# Designing a minibinder against the ATP synthase epsilon chain

The target is the ATP synthase epsilon chain from Actinomycetota.

Target sequence: MATLNVAMTSTKRNVWEGDASLVVLRTLDGEVGIMPGHSPLMGMLSDGPILIRPVEGEDIRAYIHEGFCTVDGNRVIILAEWLEMASEIDVRQAEQELEEARKQGTEAEVRKQEGRLQVAVGPHH

Starting binder: MTPREVLEIKKEMAFKQIRKMFEEINSGKLSREERERTEKKIFEKAEFLQELNEKVTEIEEEEARN

Computed backbone of the complex, before any changes:
Amino acid sequence: MATLNVAMTSTKRNVWEGDASLVVLRTLDGEVGIMPGHSPLMGMLSDGPILIRPVEGEDIRAYIHEGFCTVDGNRVIILAEWLEMASEIDVRQAEQELEEARKQGTEAEVRKQEGRLQVAVGPHH
Amino acid sequence: MTPREVLEIKKEMAFKQIRKMFEEINSGKLSREERERTEKKIFEKAEFLQELNEKVTEIEEEEARN
């Protein structure tokens, strides 16, 4: 069975490279699940969670702050201005920011902090 | 400006160039030939960005040894 060849790079570092069965990310048109055989895609990403499911090992989760994705054949390149890996997200800080955003009624910031928490601790809670 | 600072500026410039190329592709204004050329430039510039990141890592490793 074919696999995706994925490279995820930011302006700060080369984040991850390897073979994957699935990449889930958000374009400006909504959530997209990329699997081997996906049609070509070259698009701007919405800020939000990214999931990479490697063929071996644990899922890779990150929150992207401005990025782009190319899909051509089974090659996937993810480019980010800046991103946070799950382990890099300060959960306590994100919870505090979410509480503040809810008090102020800032829906975009609420969505951002909820997304960062989803990446760091998972879709529950 | 230090060598690392120069590399960081080049990385920022490379990313801005990539952003512009994606905007051009998504505008729908490029011919098929123009789109194909731009796609190739995106891959080349993405590879260049990866190489710059590697050079910064080499500098960081050198500094850690000292």

All structures and outcomes here are computed predictions, untested by experiment.

## Target F68 and its surroundings

Problem: On the binder's first helix, F15 packs on target T11, F68 and L79 to E81, R19 forms a salt bridge with target E66, and F22 covers target M42, G43 and F68 to T70. Binder E54 grazes target N14. How does F15I+R19K+F22L+E54A fare?

Solution: It ranks far lower. I15 keeps only target T11, K19 pairs with target E81, and L22 lies on target M42, M44 and F68. Lost packing at position 15 is a plausible cause, though no mutation is isolated.

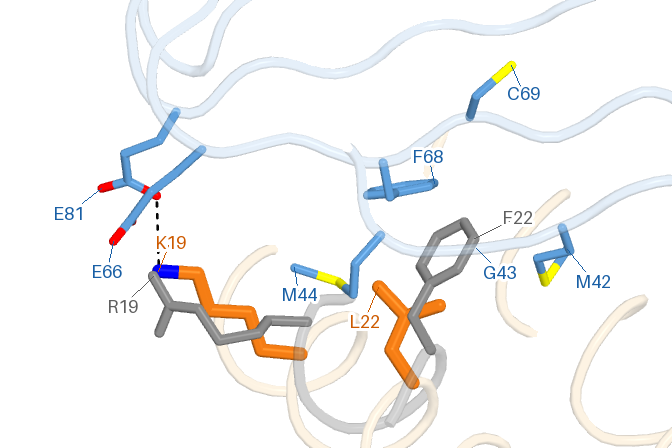
F22L and R19K near target M42, E66, F68 and E81, with old side chains gray, new ones orange and target residues blue. These views use one predicted model apiece and draw its polar contacts as dashes; the text follows the consensus of the predictions, so the two can differ.

Problem: On the second helix, E39 touches target M42, and Q50 hydrogen-bonds to target T9 and N14. What does R19E+E39D+Q50R+E54D do?

Solution: The mutant is predicted to bind more weakly. Although D39 hydrogen-bonds to target T70 and D54 to target N14, E19 sits near target E66 and D39 near target D72. Like-charge repulsion may outweigh the new bonds.

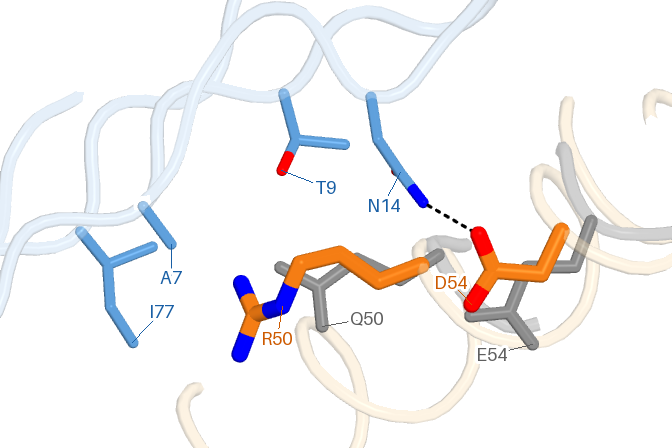
Q50R and E54D beside target A7, T9 and N14.

Problem: Binder F43 rests on target T70, R75 and I77, and R19 pairs with target E66. What follows from R19H+F43D?

Solution: A predicted loss. H19 stays on target F68 without the salt bridge, and D43 hardly reaches the target. A short, acidic side chain probably covers this patch poorly.

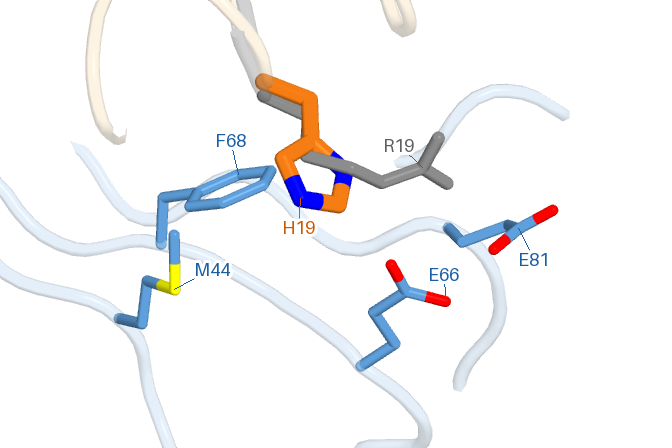
R19H near target M44, E66 and F68.

Problem: Binder R19 lies against target E66 and F68, and Q50 against target T9 and N14. How does R19M+Q50S rank?

Solution: Far worse. M19 only brushes the target, while S50 keeps the backbone hydrogen bond to target N14 and loses target T9. Serine may be too short to fill the site.

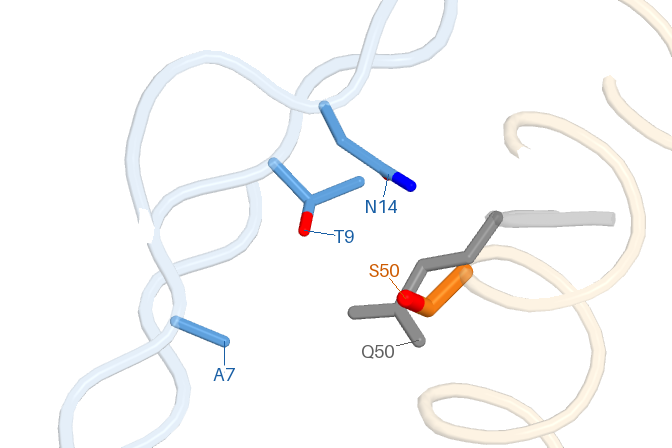
Q50S beside target A7, T9 and N14.

## Across the target's sheet, from M42 to L79

Problem: Binder F15 and F22 flank target F68, E39 touches target M42, and L49 touches target T9. What is the effect of F15N+F22I+E39L+L49A?

Solution: The predicted loss is large, and the binder cannot be placed reliably. Removing both rings may strip away too much nonpolar surface, but there are no trustworthy contacts to check.

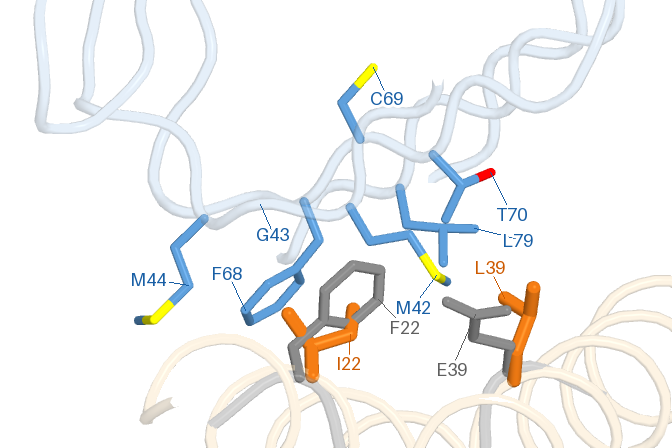
F22I and E39L near target M42, F68 and T70, with the mutant laid onto the earlier design's pose.

Problem: Binder F22 spans target M42 to T70 across the sheet, and E54 skims target N14. What about F22H+E54N?

Solution: This mutant ranks lower. H22 hydrogen-bonds to target T70 and N54 to target N14, but position 22 loses target M42. A polar ring probably suits this greasy patch less well.

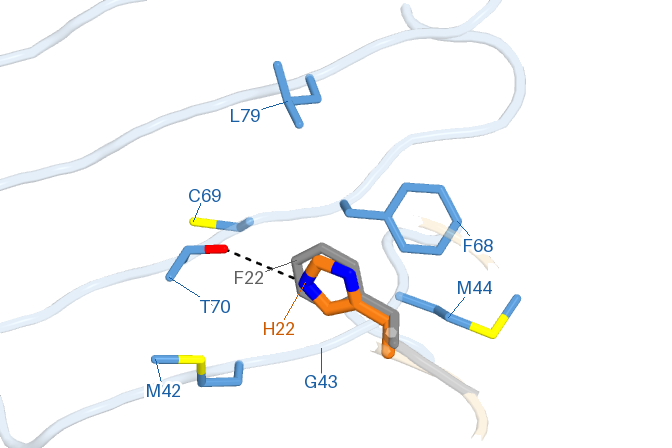
F22H among target M42, G43, F68 and T70.

Problem: Binder I18 packs on target L79, while N26 lightly touches target M42 to M44. Does I18V+N26A change the ranking?

Solution: The pair is predicted to be harmless, with no real gain, and is not kept. V18 still reaches target L79 and A26 stays peripheral, suggesting that the trimmed atoms contribute little.

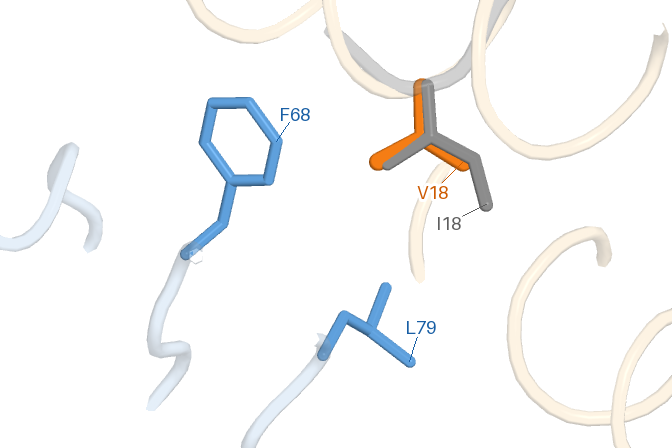
I18V beside target F68 and L79.

Problem: Binder K11 hydrogen-bonds to the backbone of target T11, R19 pairs with target E66, E23 grazes target M44, and L49 meets target T9. How does K11Y+R19L+E23D+L49K do?

Solution: It ranks far worse and has no dependable docked position. Bulk at 11 or charge at 49 could be responsible, but contacts cannot settle this.

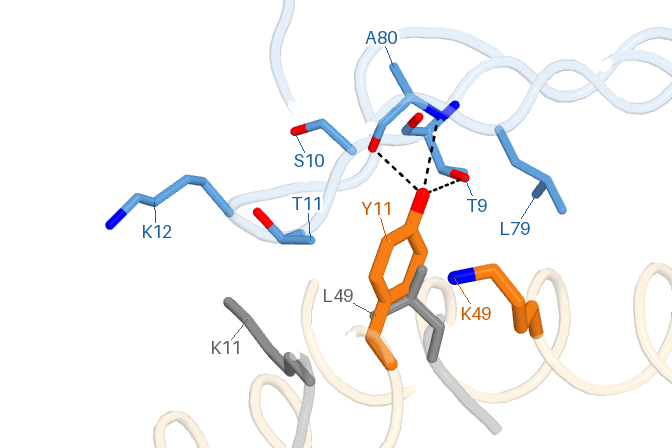
K11Y and L49K near target T9, T11 and L79.

Problem: Binder E12 makes no consistent target contact, and F43 lies on target T70, R75 and I77. What does E12R+F43L bring?

Solution: A predicted gain, and this mutant becomes the working design. L43 packs on target T70, R12 has no stable partner, and binder F15 adds target E66. These contacts do not clearly explain the gain, though arginine might suit the nearby acidic target residues better than glutamate does.

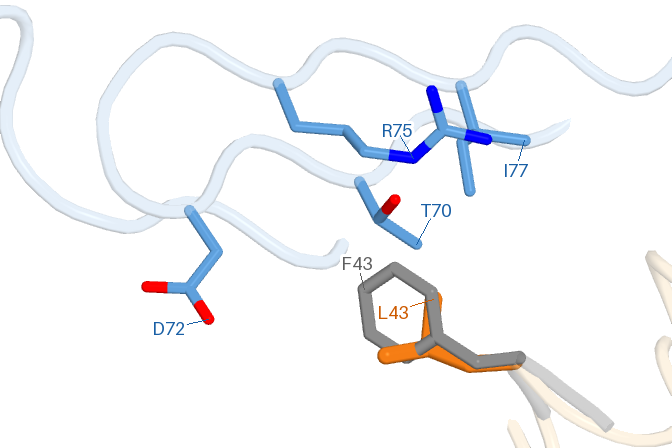
F43L beside target T70, D72, R75 and I77.

## The target's T9 to N14 turn and the adjoining strands

Problem: Binder N53 hydrogen-bonds to target N14 and to the backbone of target S10 and R13, while E8 barely reaches target T11. How does E8N+N53Q compare?

Solution: It is predicted to bind far more weakly. Q53 bonds to target T9 and the N14 backbone instead, and binder I18 and A46 leave target L79. With N8 still marginal, the longer amide at 53 is the likelier cause.

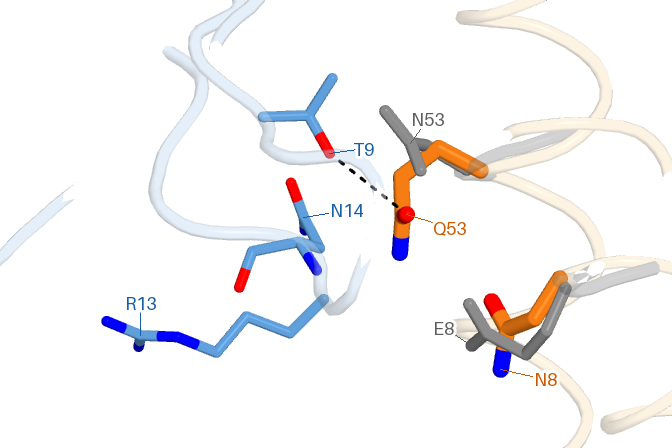
N53Q and E8N with target T9, R13 and N14, the old binder laid onto the new pose.

Problem: Binder K11 bonds to the backbone of target T11 and K12, F15 and F22 flank target F68, and L43 touches target T70. What happens with K11E+F15L+F22Y+L43K?

Solution: The mutant ranks far lower, and the binder shifts. K43 forms a salt bridge with target D72, but L15 keeps only target L79 and E81, and Y22 leaves target F68. The new ion pair apparently cannot offset the disturbed packing.

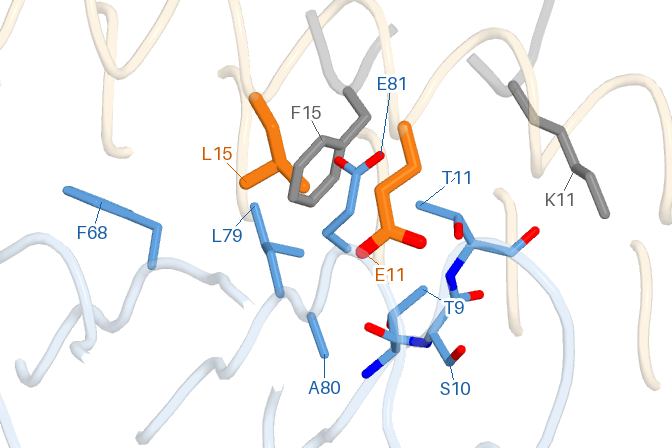
F15L and K11E near target T11, F68, L79 and E81.

Problem: Binder K11 meets the backbone of the target's turn, and E39 meets target M42. What is the outcome of K11F+E39P?

Solution: A large predicted loss. F11 packs on target T9 to T11 and L79, the binder moves, and its F15 loses target T11. The new ring may crowd the turn, and proline may strain the second helix, although P39 still touches target M42.

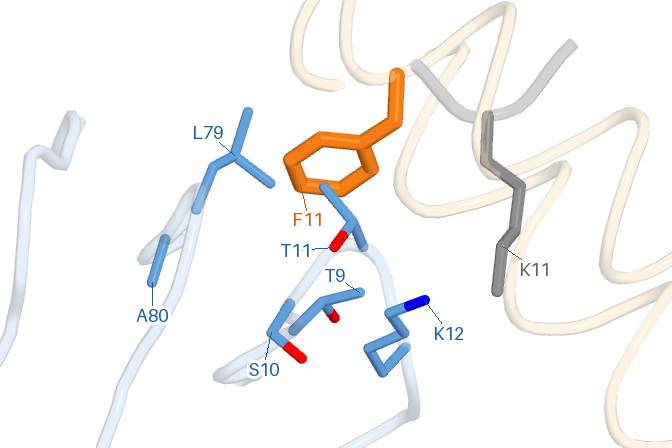
K11F against target T9, S10, T11 and L79.

Problem: Binder F15 reaches target T11, E66, F68 and L79 to E81, and L49 packs on target T9. How does F15V+L49V rank?

Solution: Far worse than the working design. V49 moves to target L79, and V15 retains only target T11 and E81. Valine probably leaves much of the ring's space empty.

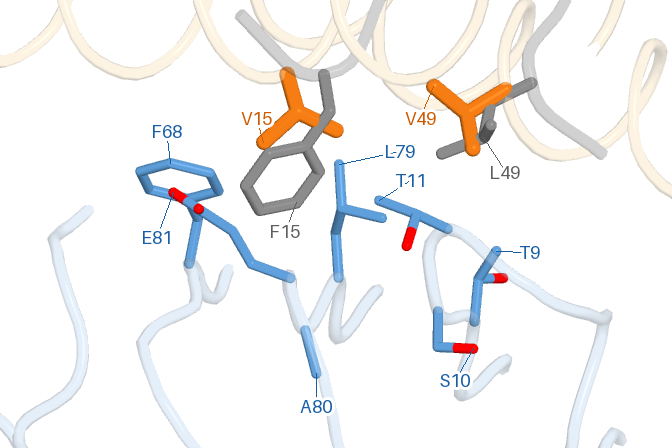
F15V and L49V near target T9, T11, L79 and E81.

Problem: Binder F15 and F22 cover the sheet around target F68, L49 touches target T9, and N53 bonds to the turn. What comes of F15V+F22A+L49T+N53M?

Solution: The combination is predicted to be very harmful. The binder repositions, V15 holds only target T11, A22 loses target M42, and T49 scarcely makes contact. M53 spreads over target A7 to T9, N14 and E17, but methionine cannot reproduce asparagine's side-chain hydrogen bonds, which may add to the loss.

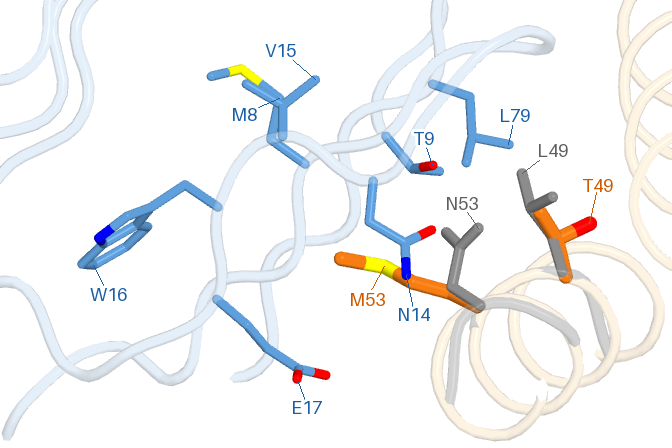
N53M and L49T near target T9, N14, E17 and L79, the old binder laid onto the new pose.

Problem: Binder K11 bonds to the turn's backbone, F22 lies on target M42, G43, F68 and T70, and L49 and Q50 both meet target T9. How does K11A+F22L+L49V+Q50I fare?

Solution: It is predicted to bind more tightly and becomes the working design. A11 packs on target T11, L22 on target M42 to M44 and F68, and V49 on target L79. I50 covers target A7, T9 and I77 and keeps the backbone bond to target N14.

Better nonpolar packing is a reasonable explanation, though the credit is shared. F22L and L49V also appear in lower-ranked mutants that replace F15, which points to position 15 in those losses.

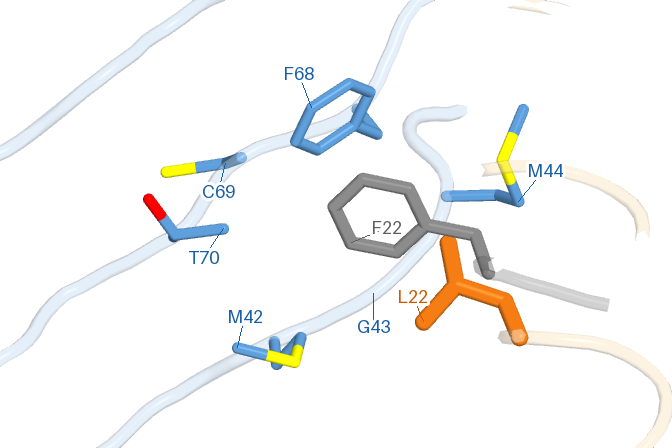
F22L among target M42, G43, M44 and F68.

## The flanks at target D72 and E81

Problem: Binder L43 now touches target T70 and D72, and E47 forms a salt bridge with target R75 and packs on target I77. What does L43I+E47G do?

Solution: It ranks about level and is not adopted. I43 turns to target M42, and G47 has no lasting contact. The salt bridge seems dispensable here, perhaps because water competes for both charges.

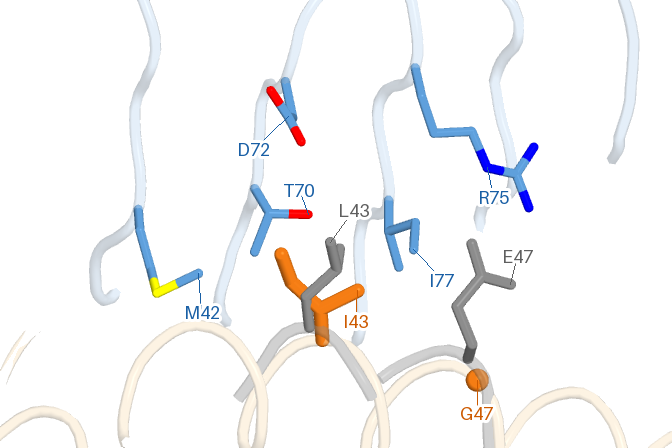
L43I and E47G near target M42, T70, R75 and I77.

Problem: Binder R19 packs on target M44 and pairs with target E66, while L43 sits by target T70 and D72. How does R19M+L43Y compare?

Solution: There is no clear predicted gain or loss, so the working design stays. M19 packs on target M44 and F68, and Y43 on target M42, T70 and D72. Packing may compensate for the salt bridge. This also casts suspicion on Q50S in the earlier R19M+Q50S mutant, though the backgrounds differ.

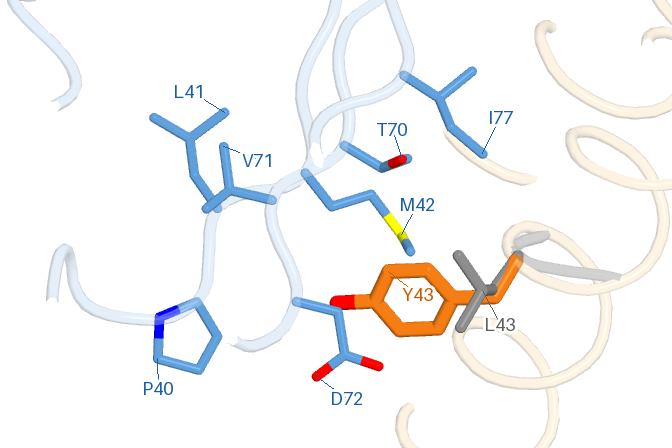
L43Y beside target M42, T70 and D72.

Problem: Binder F15 sits among target T11, E66, G67 and L79 to E81. I42 packs on target M42 and F68, E47 pairs with target R75, and N53 bonds to target T9 and S10. What about F15Y+I42L+E47D+N53R?

Solution: The mutant ranks far lower. Y15 adds a hydrogen bond to the backbone of target E81 and D47 keeps the salt bridge, but L42 loses target F68. R53 bonds to the backbone of target T11 and K12, and binder I50 loses its bond to target N14. Arginine may be too long for this turn, though it is not tested alone.

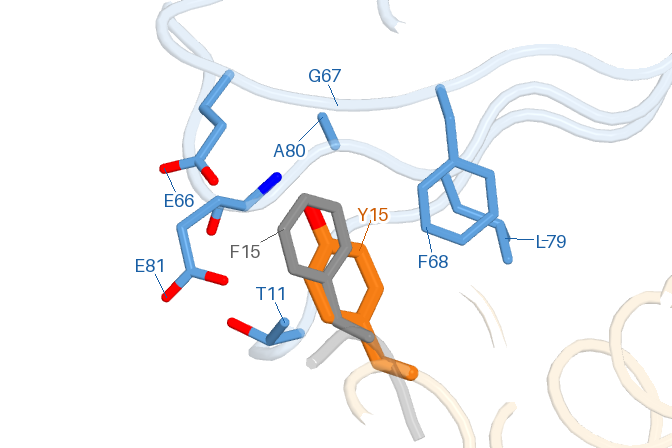
F15Y among target T11, F68, L79 and E81.

Problem: Binder F15 lies between target T11 and E81, R19 pairs with target E66, L22 covers target M42 to M44 and F68, and V49 touches target L79. What results from F15W+R19L+L22I+V49M?

Solution: It is predicted to bind more weakly. W15 packs broadly and hydrogen-bonds to target E81, but L19 has no salt bridge, I22 loses target M42 and G43, and M49 trades target L79 for T11. Those losses may outweigh anything the larger ring offers.

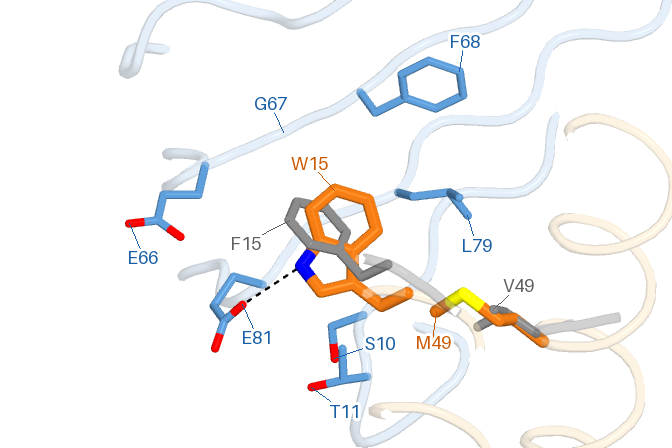
F15W and V49M near target T11, F68, L79 and E81.

## The whole interface

The best design carries K11A+E12R+F22L+F43L+L49V+Q50I. It ranks far higher than the start, and its interface is predicted with confidence.

Final binder: MTPREVLEIKARMAFKQIRKMLEEINSGKLSREERERTEKKILEKAEFVIELNEKVTEIEEEEARN

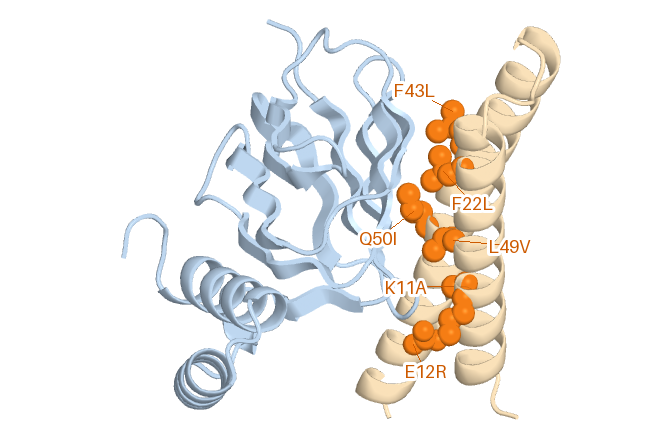
The final complex, with the target pale blue, the binder pale orange and side chains that differ from the start as orange spheres.

## What this target wants

The predictions favor nonpolar side chains across the target's sheet. Binder F15 sits between target T11 and L79 to E81, and L22 and I42 cover target M42 and F68. V49 meets target L79, and I50 spans target A7, T9 and I77. At the target's turn, they favor a small residue at binder position 11 and asparagine at 53, whose short amide can bond to the backbone. Every mutant replacing F15 or N53 ranks lower, although each carries other mutations too.

The flanks appear more forgiving. Binder position 43 accepts leucine, isoleucine or tyrosine, and the salt bridges from binder R19 and E47 can each be lost in some combinations without a predicted cost. R12 ends up paired with target E81, though its own contribution is unknown.

The predictions argue against small side chains at binder position 15, aromatic bulk at 11, longer residues at 53, polar or tiny ones at 22, charge at 43, and acids facing target E66 or D72. New hydrogen bonds give no predicted advantage in mutants that also disturb the central packing.